The target is the Mga helix-turn-helix domain-containing protein from Latilactobacillus.

Target sequence: MEIHNEFLDLNYRYQYYLLELVADHGDYYLTVNRAMKLLGLSKFKLSQYVETVNADLAMMSPESYLRINGDGIFESGHISESIVRKIRLDYLQQSNLFKMFEFSLLNPGKNETTDFCDALFIGKTKFYELRKEMVEVADHFNLQFKKNQLIGPEMQIR

Starting binder sequence: GKSVEEAFEEIVSEILGEINELIKSGSPDAFKEAIKIYKEVLKQLEEIAKKLGLSDDEAWEYDMEFRLDMIIKILQIAKEAYKKKGKS

Predicted starting complex, target first:
Amino acid sequence: MEIHNEFLDLNYRYQYYLLELVADHGDYYLTVNRAMKLLGLSKFKLSQYVETVNADLAMMSPESYLRINGDGIFESGHISESIVRKIRLDYLQQSNLFKMFEFSLLNPGKNETTDFCDALFIGKTKFYELRKEMVEVADHFNLQFKKNQLIGPEMQIR
Amino acid sequence: GKSVEEAFEEIVSEILGEINELIKSGSPDAFKEAIKIYKEVLKQLEEIAKKLGLSDDEAWEYDMEFRLDMIIKILQIAKEAYKKKGKS
């Protein structure tokens, strides 16, 4: 489960963590202050993520919602496991980090910066930011990301 | 009997089972072979969805789940291969 979340772009990752946190609390109430501490977010960023997640929930089901009431307590409804799963998949599909990783895995011969920028519809500045994250993700799995290419365990020499 | 959902999950589970056996084999080529299987399945996913009668929305959802599960298993193969070479 945590491995899946490493492929989410940062905003999507926090949005998913917020959704997961609220879903796990069920009948147990959750305060804004507690969510801020658990997620390591300012009130401003948390409020922005709440608005975005609520919009995404409404797109999945008109009965589903997430909001903060006047007492600083989360109110939510109709957040099923199925809805949480679908939102995660939608966030993953939109995440540039996931797209970059899959492109690297499936296209070892396409290692120019422009190959990635064209495939992901991003600029070079965004690509260089993503590359820093790619190096860390690859290293976690005992792979290397060098010269814009995933280098795997094919280092076997006969 | 079975729902379309259950039938799709069974087919995906069989494919992932093949990858798991490849991981357990310890072959030095396991990583490359797993990538080949993943590429081939990606080419055929639309046909699998059609055989199961999935709607476009259902096909998308299971395509994404399958792709994620496959990628995770391929990464597990890589992690084990380097572990065997001297990390322990």

All structures and effects on binding described here come from computation, and none from experiment.

## Design 1: A81L

Ala81, in the binder's third helix, rests against the target's loop residue Pro153. With A81L, predicted binding is essentially unchanged, so the starting design remains the reference. The leucine finds no lasting partner, and binder Tyr82 loses touch with target Asn142. The extra bulk appears to add nothing.

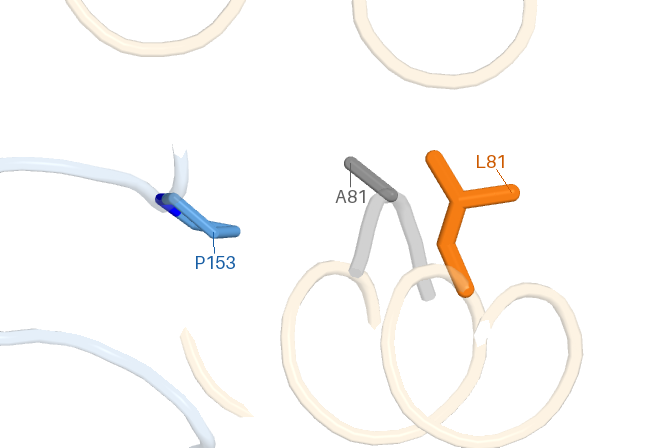
A81L near target Pro153, with the old side chain in gray, the new one in orange and the target in blue. Each close-up shows one of several predicted models, with close polar atoms joined by dashes; the text follows the consensus of the predictions, so the two can differ.

## Design 2: D69R

D69R reverses the charge of a third-helix residue that has no consistent contact with the target. The mutation is predicted to boost binding greatly, and this design becomes the reference. Arg69 makes no consistent contact either, and binder Glu65 leaves target Leu89. The contacts do not explain the gain, though longer-range electrostatics might contribute.

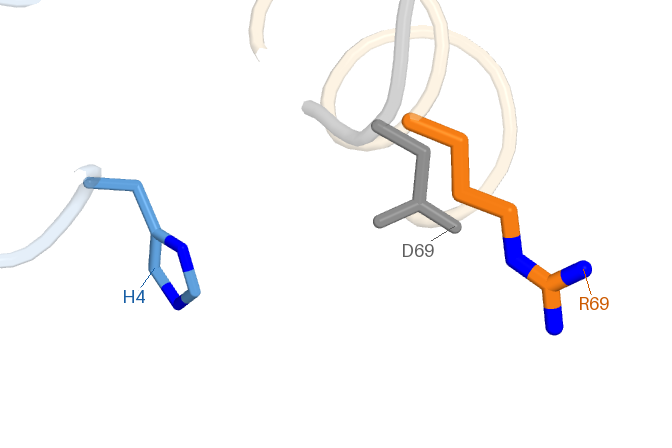
D69R, shown with target His4.

## Design 3: F31L/L42M/L75M

In the binder's second helix, Phe31 covers target Leu143, Gly152, Pro153 and Glu154, while Leu42 meets Leu106. Binder Leu75, in the third helix, lies against target Phe7, Phe101 and Phe141. F31L/L42M/L75M ranks about level with the reference and is not kept.

The binder settles in a different position, with Leu31 and Met42 disengaged and Met75 exchanging target Phe7 for Leu143. New contacts, including binder Ile35 with target Leu106 and Pro108, may offset the losses.

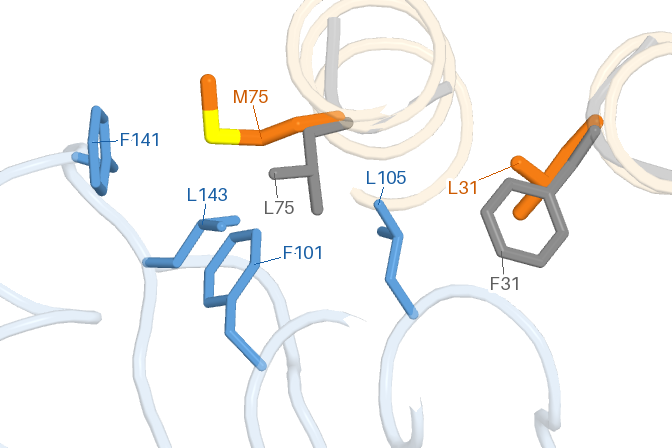
L75M and F31L with target Phe101, Leu105, Phe141 and Leu143, the old binder overlaid on the new pose.

## Design 4: L42V/E61M/L68H

Binder Leu42 touches target Leu106. Along the third helix, Glu61 forms a salt bridge with target Arg85 and touches Lys86, and Leu68 sits against His4 and Leu92. Predicted affinity is much lower for L42V/E61M/L68H, which is discarded.

Val42 no longer reaches the target, Met61 cannot form the salt bridge, and His68 hydrogen-bonds to target His4. Binder Lys39 also loses its hydrogen bond to the target's Leu106 backbone. Any of the mutations could contribute.

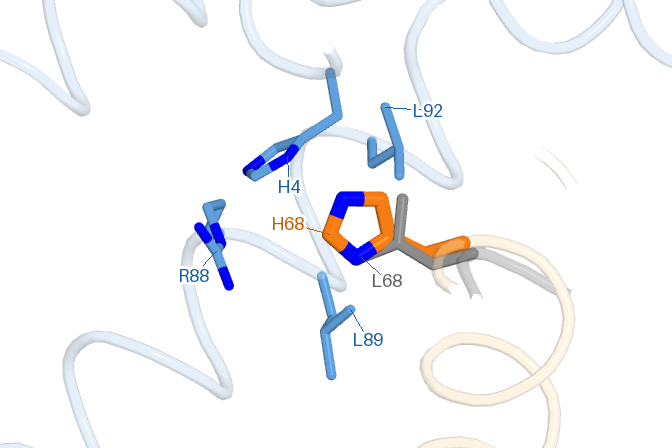
L68H among target His4, Arg88, Leu89 and Leu92.

## Design 5: D29Q/I35V/L75G

Asp29, in a binder loop, grazes target Glu154. Binder Ile35, in the second helix, contacts target Leu105, and Leu75 meets Phe7, Phe101 and Phe141. D29Q/I35V/L75G is computed to be unfavorable, and the reference stands.

Gln29 and Val35 keep their predecessors' partners, but Gly75 only brushes target Phe141. Removing a side chain from this aromatic cluster is the likeliest cost, although it is not tested alone.

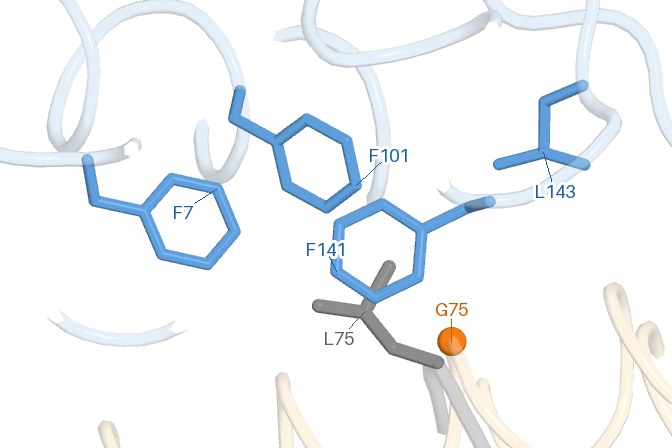
L75G with target Phe7, Phe101, Phe141 and Leu143.

## Design 6: F31W/Y38L/M64I

Binder Phe31 covers target Leu143 and the loop around Pro153. Tyr38, in the second helix, hydrogen-bonds to target Glu102 and touches Leu105 and Leu106. Met64, in the third, meets target Leu89, Leu92, Gln93 and Phe98. F31W/Y38L/M64I ranks far worse and is dropped.

Trp31 only skims target Glu154, Leu38 retains just Leu106, and Ile64 loses Phe98. The tryptophan may fit poorly, and leucine has no hydroxyl for Glu102, but these effects cannot be separated.

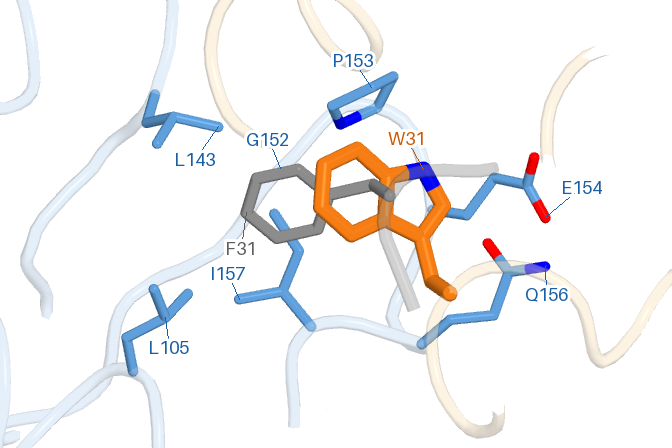
F31W with target Leu105, Leu143, Gly152, Pro153, Glu154, Gln156 and Ile157.

## Design 7: F31K

F31K alone replaces the ring lying on target Leu143, Gly152, Pro153 and Glu154. Predicted binding is much weaker, so the reference is retained. Lys31 makes no lasting contact, and binder Ile35, Tyr38 and Leu42 lose contacts with target Leu105 or Leu106.

Leu31 also disengages in design 3, without a net penalty. Lost packing may therefore be only part of the reason, with a charge beside this largely nonpolar patch adding to the cost.

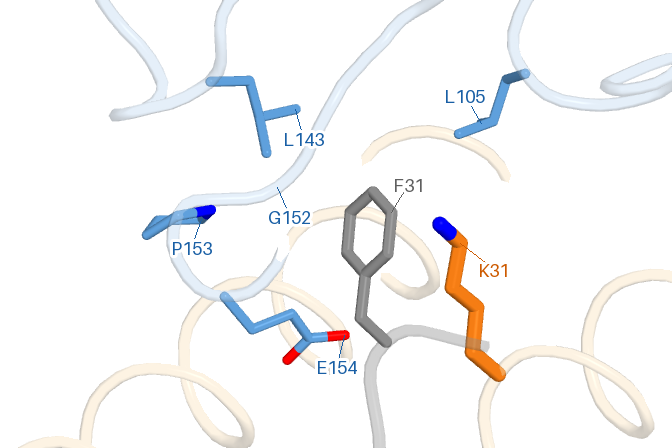
F31K with target Leu105, Leu143, Gly152, Pro153 and Glu154.

## Design 8: E61M/L68H/Y82T

Binder Glu61 pairs with target Arg85, Leu68 touches His4 and Leu92, and Tyr82, late in the third helix, leans on Asn142. E61M/L68H/Y82T is predicted to diminish binding and is set aside.

His68 hydrogen-bonds to target His4, and Thr82 to Asn142, while the salt bridge disappears. The new hydrogen bonds apparently fail to repay the losses, perhaps because polar groups must give up water to form them.

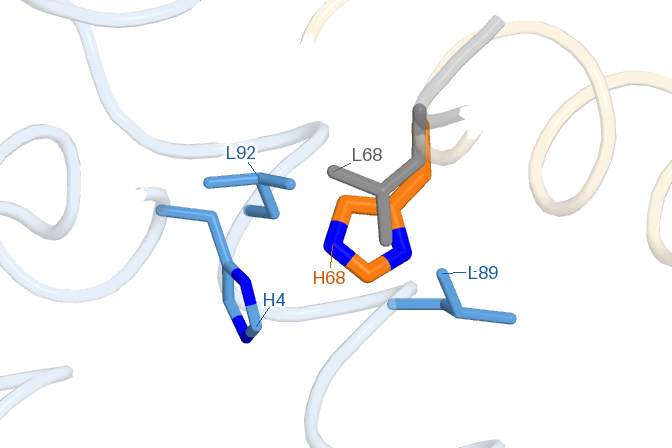
L68H with target His4, Leu89 and Leu92.

## Design 9: I35L/Y38N/R67Q

Binder Ile35 contacts target Leu105. Tyr38 and the third-helix residue Arg67 both hold target Glu102, by a hydrogen bond and a salt bridge respectively. I35L/Y38N/R67Q is computed to be strongly unfavorable and is not carried forward.

The binder cannot be placed reliably, so its new contacts are unknown. Altering both partners of Glu102 at once is a plausible cause.

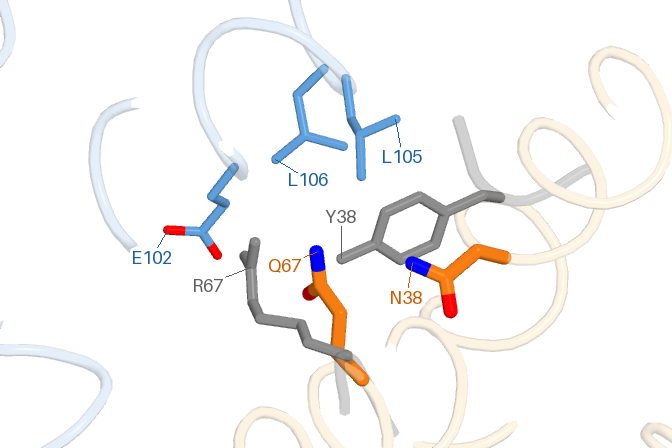
Y38N and R67Q with target Glu102, Leu105 and Leu106.

## Design 10: F31H/L75T/A81L

Binder Phe31 and Ala81 both touch target Pro153, and Leu75 sits among the target's phenylalanines. For F31H/L75T/A81L, predicted affinity is lower, leaving the reference in place.

The binder moves, His31 hydrogen-bonds to the target's Leu105 backbone, Thr75 loses Phe7, and Leu81 has no regular partner. Since A81L is neutral in the starting design, suspicion falls on the more polar residues at 31 and 75.

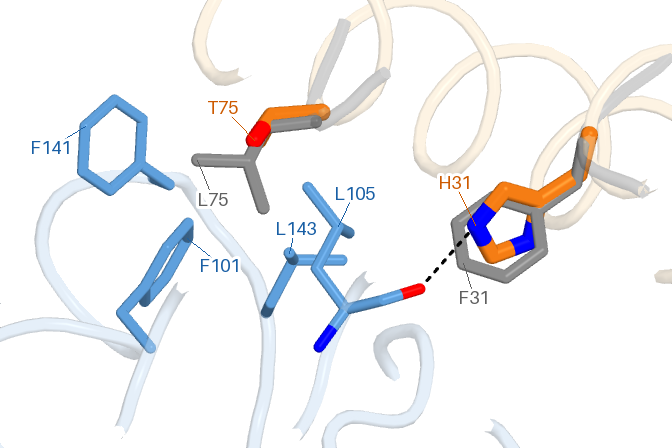
L75T and F31H with target Phe101, Leu105, Phe141 and Leu143, the old binder superimposed on the new pose.

## Design 11: L68H

L68H now appears by itself, replacing the leucine against target His4 and Leu92. It ranks much worse and is not adopted. His68 keeps those neighbors but forms no hydrogen bond, and binder Tyr38 and Ile74 lose target Leu105.

A polar ring probably suits this partly hydrophobic site poorly, whether or not it finds a hydrogen bond. This mutation could account for much of the decline in designs 4 and 8.

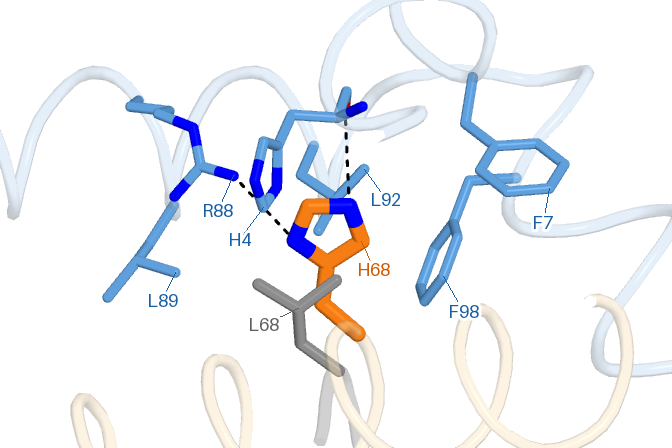
L68H amid target His4, Phe7, Arg88, Leu89, Leu92 and Phe98.

## Design 12: L75M

L75M alone changes the residue against target Phe7, Phe101 and Phe141. Predicted binding is weaker, and the reference holds. Met75 gives up Phe7 and reaches Leu143, while binder Ile71 picks up Phe7. Methionine may fit less snugly here, but the neutral result of design 3 suggests that its surroundings matter.

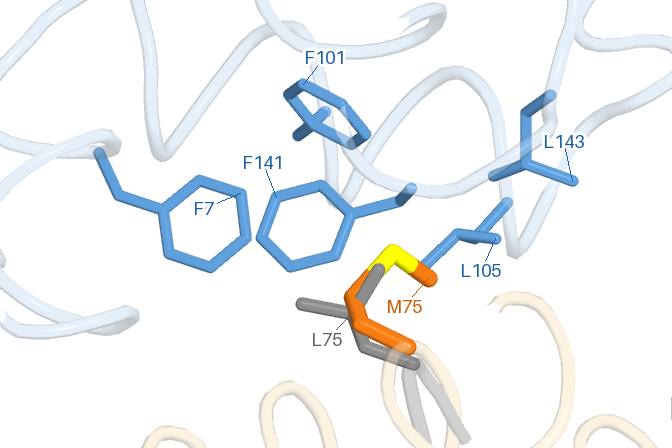
L75M with target Phe7, Phe101, Leu105, Phe141 and Leu143.

## Design 13: W60M/I71T/K79I

These mutations span the binder's third helix. Trp60 lies across target Leu89, Asp90 and Gln93, hydrogen-bonding to the last. Ile71 meets target Phe98, Phe101 and Glu102, and Lys79 touches Phe141. W60M/I71T/K79I is predicted to diminish binding sharply and is discarded.

No trustworthy arrangement of the complex emerges. Losing the broad tryptophan ring or placing a hydroxyl among phenylalanines could each be responsible.

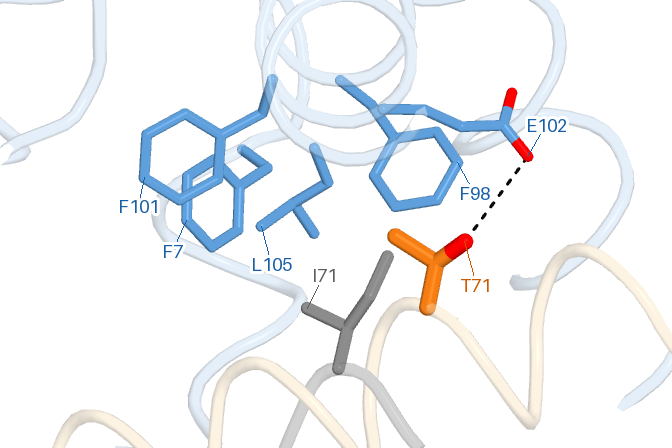
I71T with target Phe7, Phe98, Phe101, Glu102 and Leu105.

## Design 14: M64V/L75M/A78G

Binder Met64 contacts target Leu89, Leu92, Gln93 and Phe98. Leu75 occupies the aromatic cluster, and Ala78, a turn further along, touches target Leu143. M64V/L75M/A78G is computed to be favorable and becomes the reference.

Val64 releases target Phe98, which binder Leu68 now touches. Met75 reaches target Phe101, Phe141, Leu143 and Leu150, while Gly78 lies lightly against Phe141, Asn142, Leu143 and Pro153. Because L75M alone ranks worse, its companions evidently matter. Glycine may let the helix approach closely enough for methionine to reach deeper, but no design isolates this.

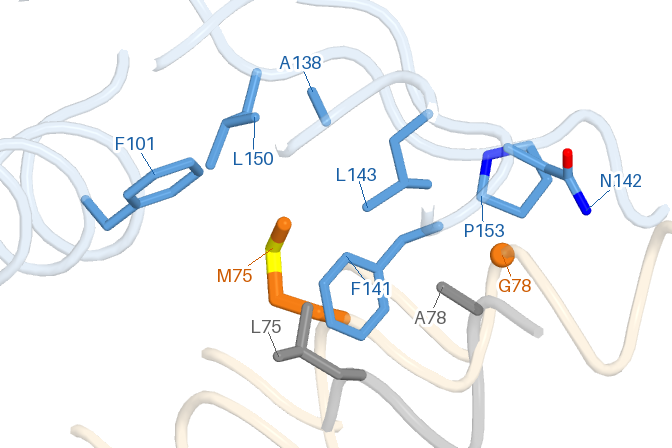
L75M and A78G with target Phe101, Ala138, Phe141, Asn142, Leu143, Leu150 and Pro153.

## Design 15: G78I

G78I puts a branched side chain where the binder's glycine skirts target Phe141, Asn142, Leu143 and Pro153. Predicted affinity is lower, and the mutation is not kept. Ile78 contacts target Leu143, but the binder is displaced and its Phe31 loses Leu143, Gly152 and Pro153. The bulk probably props the surfaces apart.

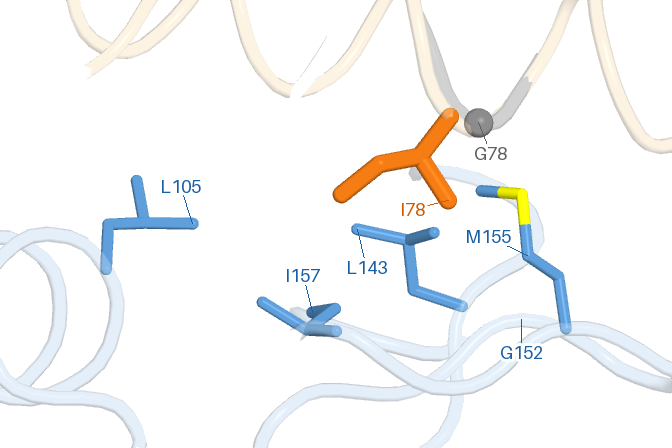
G78I with target Leu105, Leu143, Gly152, Met155 and Ile157, the old binder aligned to the new pose.

## What the predictions favor

Design 14 is the best overall. It carries M64V/D69R/L75M/A78G, has a confidently modelled interface and ranks far better than the start.

Final binder sequence: GKSVEEAFEEIVSEILGEINELIKSGSPDAFKEAIKIYKEVLKQLEEIAKKLGLSDDEAWEYDVEFRLRMIIKIMQIGKEAYKKKGKS

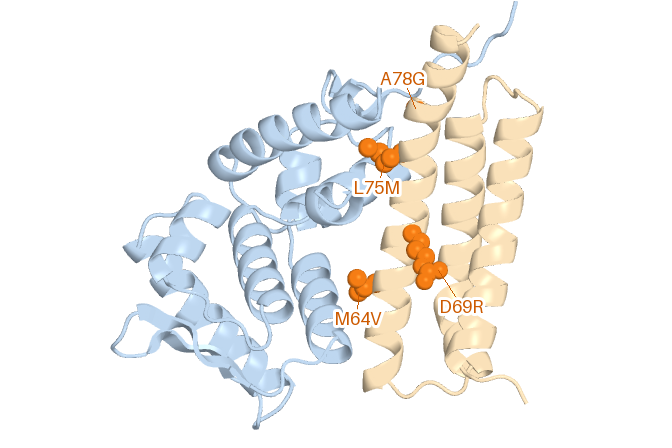
The final complex, with the target in pale blue, the binder in pale orange and side chains differing from the start as orange spheres.

The predictions favor a nonpolar face on the binder's third helix. Leu68 and Ile71 cover target Leu92, Phe98 and Phe7, while Met75 extends toward Phe101, Phe141 and Leu150. That methionine is favored only in the company of Val64 and Gly78, and position 78 appears to need a small residue. On the second helix, Phe31 suits the patch at target Leu143 and Pro153.

Arginine is strongly preferred to aspartate at binder position 69, for reasons the contacts leave open. Tyr38 and Arg67 facing target Glu102, Glu61 facing Arg85, and Trp60 over Leu89 and Gln93 seem worth keeping, although they are changed only in combinations.

The clearest things to avoid are lysine at 31, histidine at 68 and isoleucine at 78. Combined mutations also argue against glycine or threonine at 75, and against trading hydrophobic packing for a new hydrogen bond.